# Mutating a nanobody against Stage V sporulation protein G

The target is Stage V sporulation protein G from Clostridia: MATLDIRITSMYPPGSQGGTRAYASATIDGCFAVRGIKVVEGGKDGLFVSMPSRKNQDGYKEVCFPVTAEFREQLYSGVLNAYHQALTMAQAPAAPQQAAPEQEATGQQMAGM

The starting nanobody, numbered sequentially along its chain, is: EVQLLESGGGEVQPGGSLRLSCAASGFIFIFLSMSWYRQAPGKQREWVSTISYDGSTSYAESVKGRFTISRDNAKNTLYLQMSSLRAEDTAVYYCARRRFGSSPDDTSDKGYVWGQGTLVTVKP

A model of the two together, with the target as the first chain:
């Protein structure tokens, strides 16, 4: 079982970058990094994960990718989960943490908001 | 771990209605298309309906106008509202999601993540 550290490195509005919603990186077991992982819209099965690829004469070919179904599920679900968390933080309401100014030392700075 | 758990099956008279539910866990439900399949005794498993992550729907011809697929993304739950049920709708109903990297045409056990199924019986 691999330990994954997945980070969203950029996000784009839907439709603004040829279907790319985000780029991500993954560090596997603290010792191997993959950059240029994409979250892509428009797939029949929903958002999908595209591994780094290189164009050659036969089109685009992934240069690294999971080779087992179990790791593919772990990695791709992890990327989509990281994207979801990034979206959630970008859409979180600001009002509970900042709109309620400290009046009587309630001290309410809501973590994560 | 990815899990799909169907419920809501049971016995019903012809013309009756049932609502099936599928609770999803272990993956980010809101980004993925979800499907219902069914398998009648002695028959091959057949596709019933799909709802995309954006809410668009499609149905097998045999159930159009009688079945409605929906999802509640806040609850990670997929639904199938069945009405005007007929004897030929008797089957085990399965909730399904395609596995990452599988072919769009692959309906084998390896191409999808399947639930355990819920039995619907339409009795005279």
């Amino acid at each position: 079982m691999a330990t994954l550290d997945i980070r969203i490195t950029s996000m784009y509005p839907p439709g603004s970058q040829g279907g790319t919603r985000a780029y991500a990186s993954a560090t596997i077991d603290g010792c191997f990094a993959v950059r240029g992982i994409k979250v892509v819209e428009g797939g029949k099965d929903g958002l999908f994960v595209s591994m780094p690829s290189r164009k050659n004469q036969d089109g685009y070919k992934e240069v690294c990718f999971p080779v087992t179904a179990e790791f593919r599920e772990q990695l791709y679900s992890g990327v989509l989960n990281a994207y979801h968390q990034a979206l959630t933080m970008a859409q979180a309401p600001a009002a509970p943490q900042q709109a309620a100014p400290e009046q009587e030392a309630t001290g309410q700075q809501m973590a994560g908001m | 771990e990815v899990q799909l758990l169907e419920s809501g099956g049971g016995e019903v008279q012809p013309g009756g209605s049932l609502r099936l539910s599928c609770a999803a866990s272990g993956f980010i439900f809101i980004f993925l298309s979800m499907s219902w399949y069914r398998q009648a005794p002695g028959k091959q498993r057949e596709w019933v309906s799909t709802i995309s992550y954006d809410g668009s729907t499609s149905y097998a011809e045999s159930v159009k106008g009688r079945f409605t697929i929906s999802r509640d993304n806040a609850k990670n739950t997929l639904y199938l509202q069945m009405s005007s049920l007929r004897a030929e709708d008797t089957a085990v109903y399965y909730c399904a999601r395609r596995r990452f990297g599988s072919s769009p045409d692959d309906t084998s056990d390896k191409g999808y993540v399947w639930g355990q199924g819920t039995l619907v019986t339409v009795k005279p």

All structures here are computed models, and the binding outcomes are predictions drawn from them, not measurements.

## CDR1 and the target's helical face

The first variant changes binder isoleucine 28 to valine, and predicted binding improves. Val28 rests against the same target residues as Ile28, namely Leu80, Asn81 and His84, so the contacts do not explain the gain. This variant becomes the working design, the base for further mutations until another outperforms it.

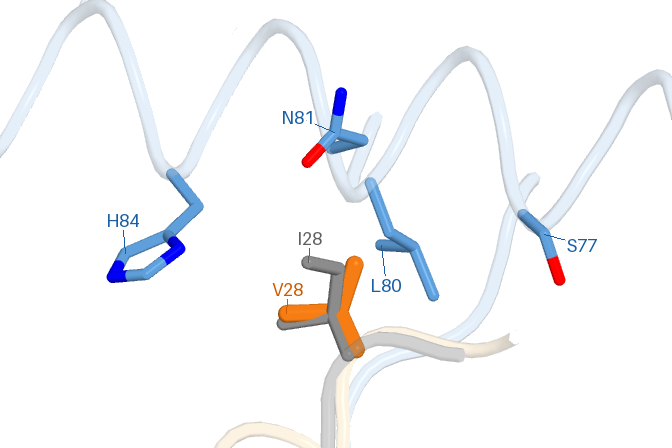
Isoleucine 28 to valine, with the old side chain gray, the new one orange, and target Leu80, Asn81 and His84 blue. In every panel, a dashed line is a polar contact in that particular model; the text counts only contacts that most of the models share.

If you mutate isoleucine 30 to tyrosine, tyrosine 53 to glycine and arginine 98 to methionine, predicted binding drops sharply. In the working design, Ile30 meets target His84, Tyr53 covers target Gly46 and Leu47, and Arg98 forms a salt bridge with target Asp45. Methionine cannot supply that charge, but the variant has no reliable pose, and no single mutation can be blamed.

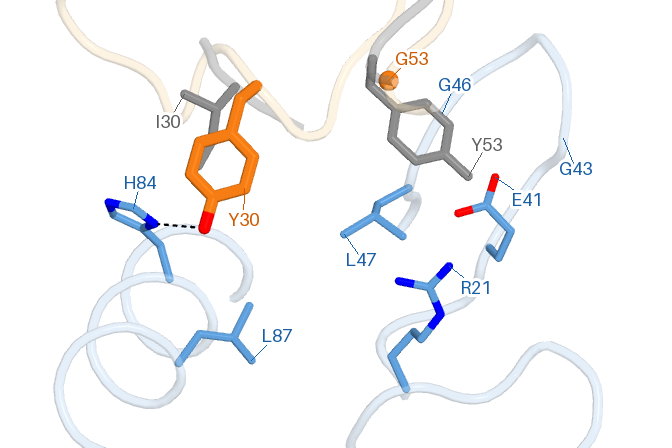
Tyrosine 53 to glycine and isoleucine 30 to tyrosine, near target Gly46, Leu47 and His84.

Changing phenylalanine 27 to isoleucine and phenylalanine 31 to leucine is predicted to leave a much poorer binder. Phe31 spans target Leu47, Leu80, Tyr83, His84 and Leu87, a largely hydrophobic patch. Leu31 keeps the backbone hydrogen bond to Leu47 but misses His84 and Leu87. That shorter reach may outweigh the gains, which include closer contact between Ile27 and target Ser77.

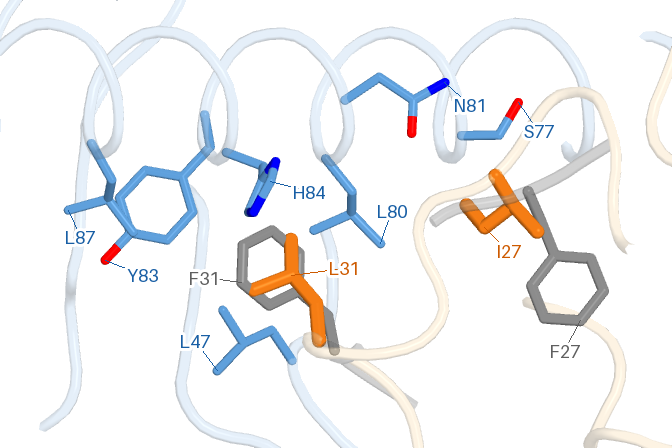
Phenylalanine 31 to leucine and phenylalanine 27 to isoleucine, near target Ser77, His84 and Leu87.

With phenylalanine 31 to tryptophan and glycine 101 to tyrosine installed, the nanobody is expected to be an inferior binder. Trp31 loses target Leu80 and His84 despite its larger ring, while Tyr101 only grazes target Arg72 and Tyr76. Shape may matter at position 31 as much as aromatic character.

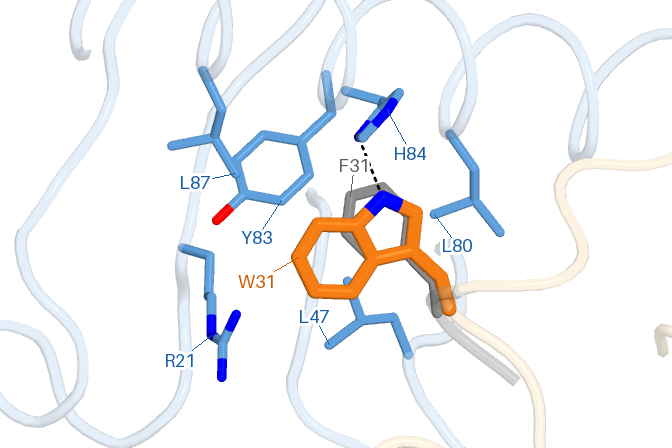
Phenylalanine 31 to tryptophan, among target Leu47, Leu80, Tyr83 and His84.

## CDR3 and CDR1 around target Leu80

With serine 33 to glycine and phenylalanine 100 to isoleucine in place, predicted engagement is worse than in the working design. Gly33 keeps a backbone hydrogen bond with target Asp45 but lacks the hydroxyl that bonds to the backbone of target Lys44. Ile100 retains target Tyr76, Ser77 and Leu80 but gives up Arg72 and Glu73. New hydrogen bonds to target Val49, Glu62 and Tyr76 apparently do not compensate.

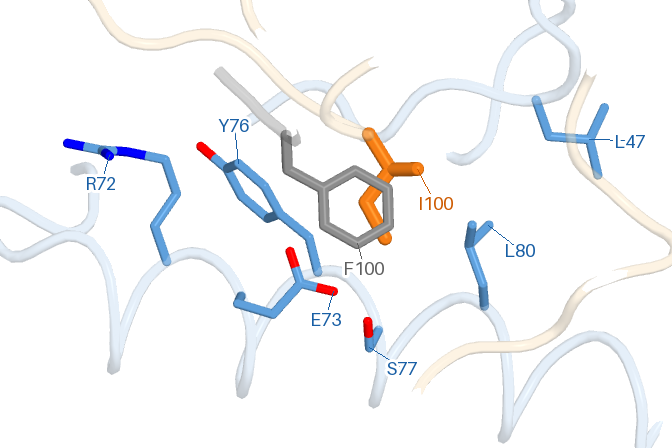
Phenylalanine 100 to isoleucine, beside target Arg72, Glu73 and Tyr76.

For isoleucine 30 to valine, phenylalanine 31 to serine and arginine 97 to serine, predicted binding deteriorates greatly. The model cannot place this variant with confidence. Removing both the Phe31 ring and the Arg97 salt bridge to target Glu73 is a plausible cause.

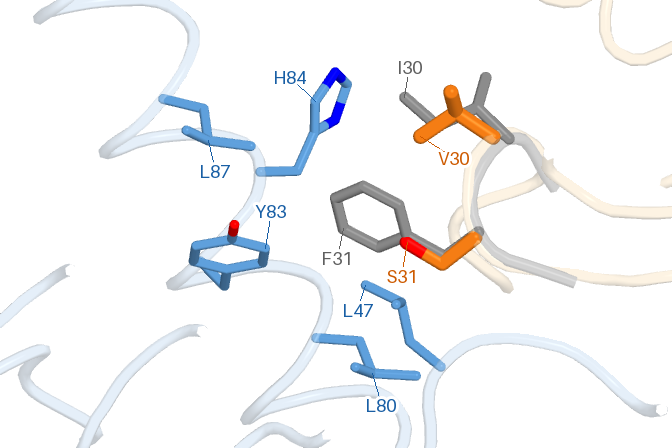
Phenylalanine 31 to serine and isoleucine 30 to valine, laid onto the earlier design's pose near target Tyr83 and His84.

If you mutate phenylalanine 100 to isoleucine alone, predicted binding falls steeply. Ile100 holds only target Tyr76 and Ser77, and binder Val28 also loses target Leu80. This single mutation suggests that a broad ring covers the helix better than a branched side chain. The loss is milder when Gly33 accompanies it, perhaps because of the extra hydrogen bonds in that variant.

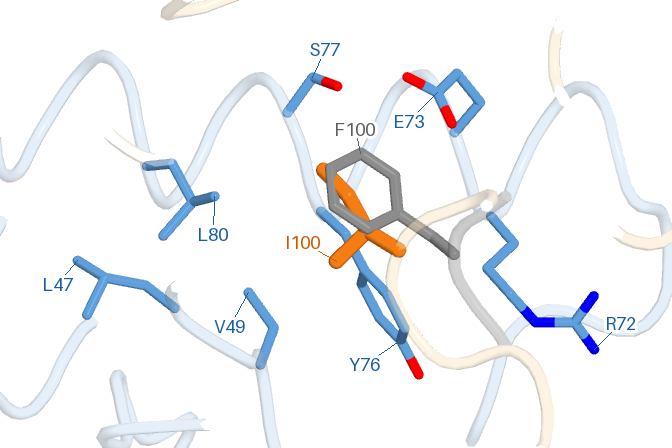
Phenylalanine 100 to isoleucine, with target Tyr76, Ser77 and Leu80.

Changing isoleucine 30 to asparagine, serine 33 to threonine and phenylalanine 100 to threonine is predicted to leave a far poorer binder. No dependable pose emerges. Two hydrophobic side chains that lie against the target's helical face become polar, which probably weakens packing.

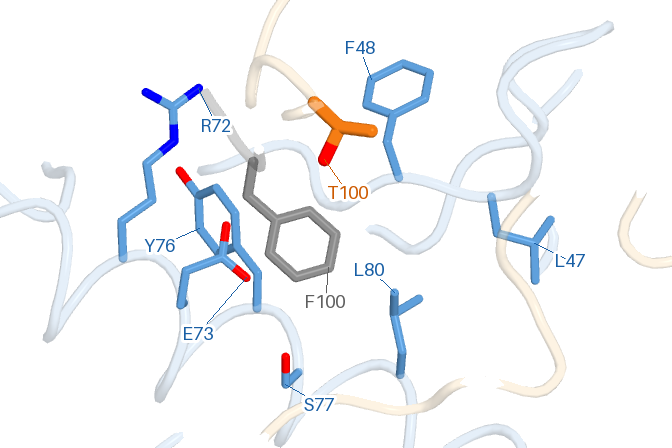
Phenylalanine 100 to threonine, near target Glu73, Tyr76 and Leu80.

With glycine 26 to leucine, phenylalanine 31 to methionine and leucine 32 to valine installed, the nanobody is expected to be a greatly inferior binder. Positions 26 and 32 only brush the target before and after. Met31 loses target Leu80 and Leu87, suggesting that a flexible chain fills this patch less well than the phenyl ring.

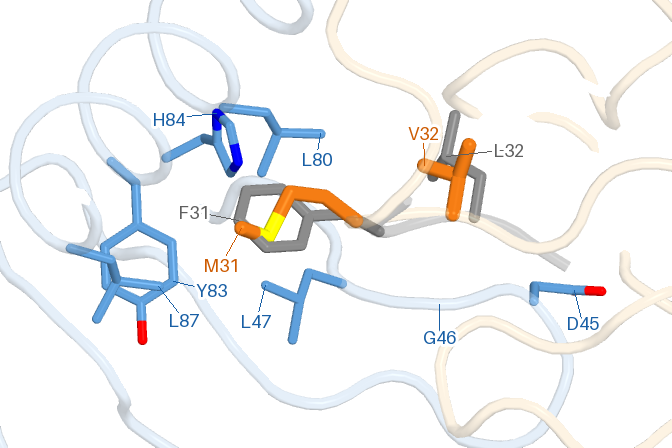
Phenylalanine 31 to methionine and leucine 32 to valine, near target Leu47, Leu80 and Leu87.

With leucine 32 to histidine and phenylalanine 100 to serine in place, predicted engagement is far worse, and the pose is uncertain. Serine is too small to cover the stretch from target Arg72 to Leu80 as Phe100 does, although His32 may contribute to the loss.

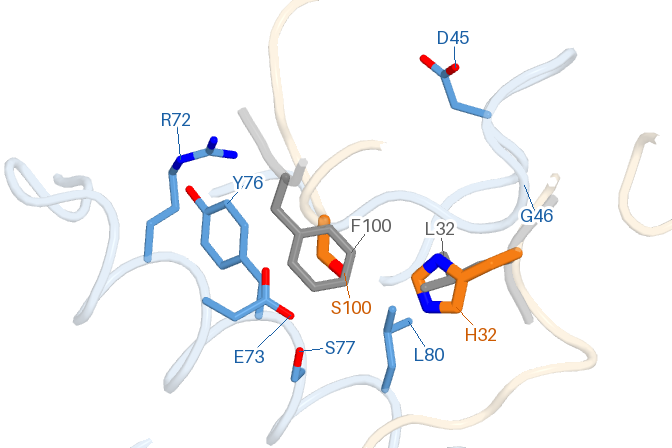
Phenylalanine 100 to serine and leucine 32 to histidine, near target Asp45, Tyr76 and Leu80.

For phenylalanine 27 to proline, valine 28 to threonine and arginine 98 to lysine, predicted binding deteriorates severely. Without a trustworthy pose, any explanation is tentative. Proline may distort CDR1, threonine brings a hydroxyl near target Leu80, and lysine may pair with target Asp45 less well than arginine.

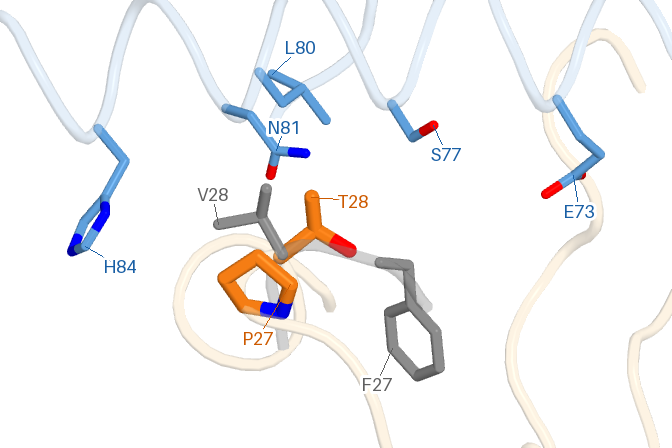
Valine 28 to threonine and phenylalanine 27 to proline, near target Ser77, Leu80 and Asn81.

## The target's Glu41 to Leu47 loop and the neighboring helix

If you mutate phenylalanine 31 to methionine and tyrosine 53 to glutamate, predicted binding goes down. Both positions lose target Leu47, including the backbone hydrogen bond from position 31. Binder Ser33 trades its backbone bond with target Asp45 for a bond to target Gly46. Glu53 also brings negative charge toward a loop carrying Glu41 and Asp45, which may repel it.

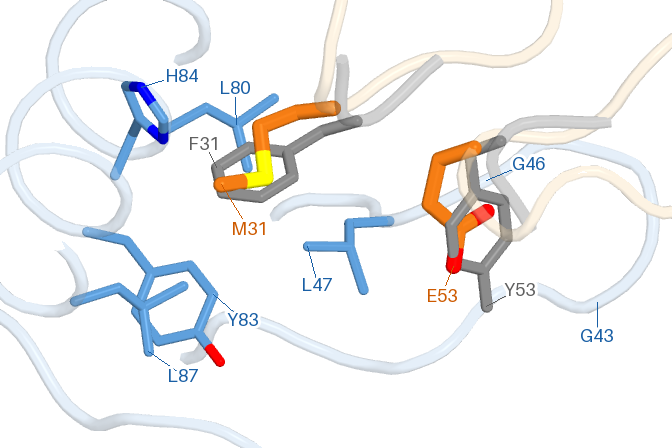
Phenylalanine 31 to methionine and tyrosine 53 to glutamate, near target Gly46, Leu47 and Tyr83.

Changing phenylalanine 100 to proline is predicted to leave a much poorer binder. The nanobody shifts on the target, and Pro100 keeps target Tyr76 and Leu80 but loses Arg72, Glu73 and Ser77. Binder Val28 and Ile30 also shed contacts. New polar links, including a salt bridge from Arg99 to target Glu73, again seem unable to replace the ring.

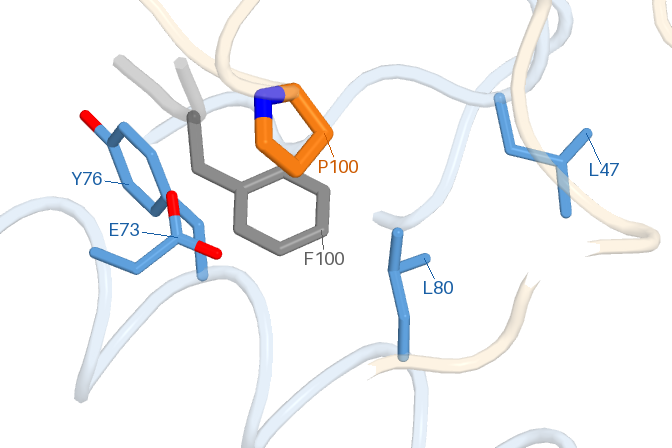
Phenylalanine 100 to proline, with the old binder laid onto the new pose near target Tyr76 and Leu80.

With tyrosine 53 to arginine and serine 102 to tyrosine installed, the nanobody is expected to be a superior binder. Arg53 stays against target Gly46 and Leu47 and adds a salt bridge to target Glu41, its long side chain offering both packing surface and positive charge. Position 102 makes no lasting contact in either form, so Arg53 is the likelier cause, though it is not tested alone. Both mutations enter the working design.

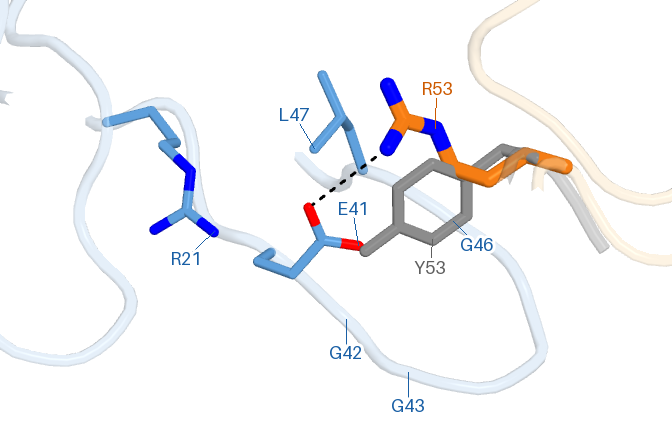
Tyrosine 53 to arginine, beside target Glu41, Gly46 and Leu47.

With serine 33 to leucine and arginine 97 to tyrosine in place, predicted engagement is far worse than in the new working design, and no convincing pose appears. Leucine cannot reproduce the Ser33 hydrogen bond to target Lys44 and may crowd the loop, while tyrosine cannot form the salt bridge to target Glu73.

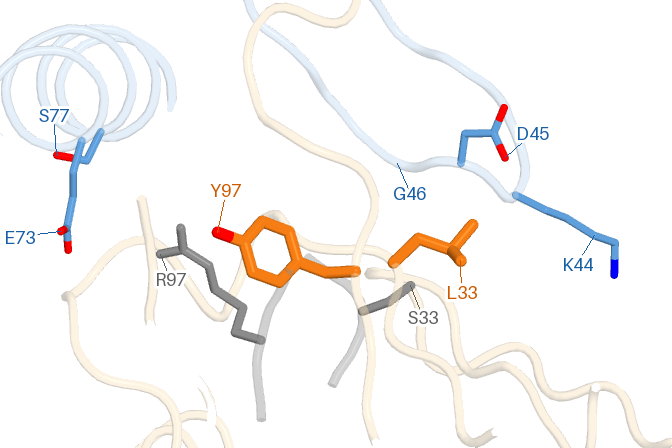
Serine 33 to leucine and arginine 97 to tyrosine, near target Lys44, Asp45 and Glu73.

## The rim of the interface

For phenylalanine 29 to isoleucine, predicted binding deteriorates. Neither side chain touches the target consistently, yet contacts rearrange elsewhere: binder Val28 loses target Leu80 and Asn81, while binder Gly26 gains a hydrogen bond to Asn81. Phe29 may therefore help hold CDR1 in shape.

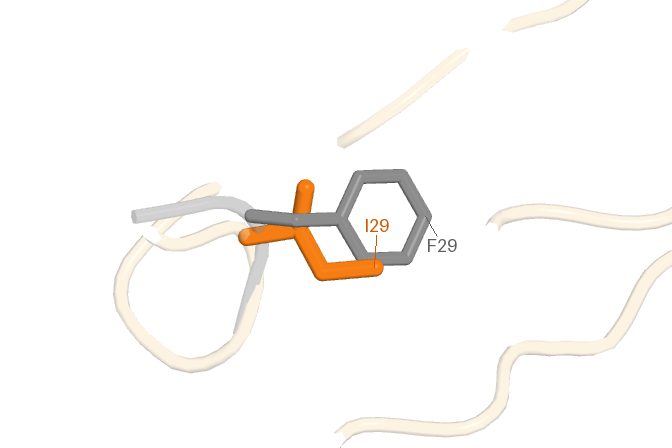
Phenylalanine 29 to isoleucine, with no target residue close enough to draw.

If you mutate aspartate 54 to lysine, lysine 110 to glutamate and glycine 111 to serine, predicted binding goes up. Lys54 only skims target Glu41, positions 110 and 111 make no stable contact, and binder Arg53 loses target Gly46, so direct contacts explain little. Replacing a negative charge with a positive one near Glu41 may help. All three mutations are kept.

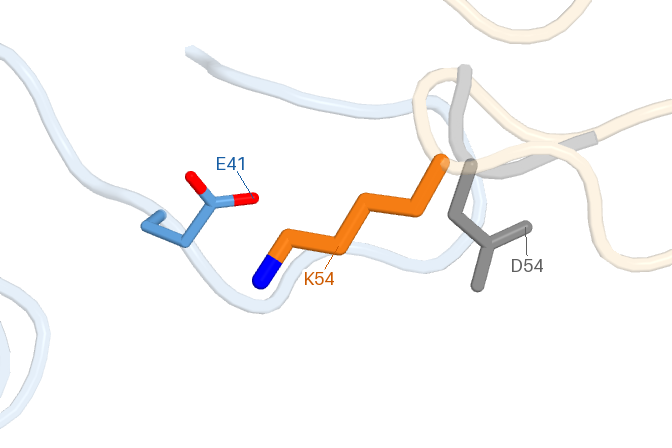
Aspartate 54 to lysine, near target Glu41.

## The whole interface

The best design carries Val28, Arg53, Lys54, Tyr102, Glu110 and Ser111. Its interface is modeled with confidence, and it is predicted to bind far better than the starting nanobody: EVQLLESGGGEVQPGGSLRLSCAASGFVFIFLSMSWYRQAPGKQREWVSTISRKGSTSYAESVKGRFTISRDNAKNTLYLQMSSLRAEDTAVYYCARRRFGYSPDDTSDESYVWGQGTLVTVKP

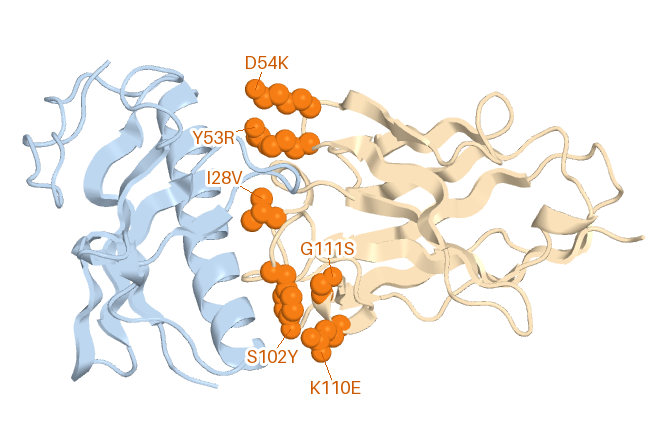
The final complex, with the target pale blue, the binder pale orange and the side chains that differ from the start as orange spheres.

Against the target's helical face, the predictions favor phenylalanine at binder positions 31 and 100. Phe31 links that face to target Leu47, Phe100 lies along target Arg72 to Leu80, and every variant replacing either fares worse. Compact hydrophobic side chains, Val28 and Ile30, complete the packing, with Phe29 probably supporting their loop.

Around this core, the favored design matches the target's charges. Binder Arg53, Arg97 and Arg98 pair with target Glu41, Glu73 and Asp45, respectively. Small, polar Ser33 hydrogen-bonds to the target loop, and binder Pro104 and Asp105 meet target Lys44 through packing and a salt bridge. None of these positions is mutated alone, so their individual worth is less certain.

The predictions argue against shrinking either phenylalanine, even in exchange for new hydrogen bonds. More tentatively, they disfavor tryptophan at position 31, replacing Ser33, removing the salt-bridging arginines, and placing acidic side chains near target Glu41.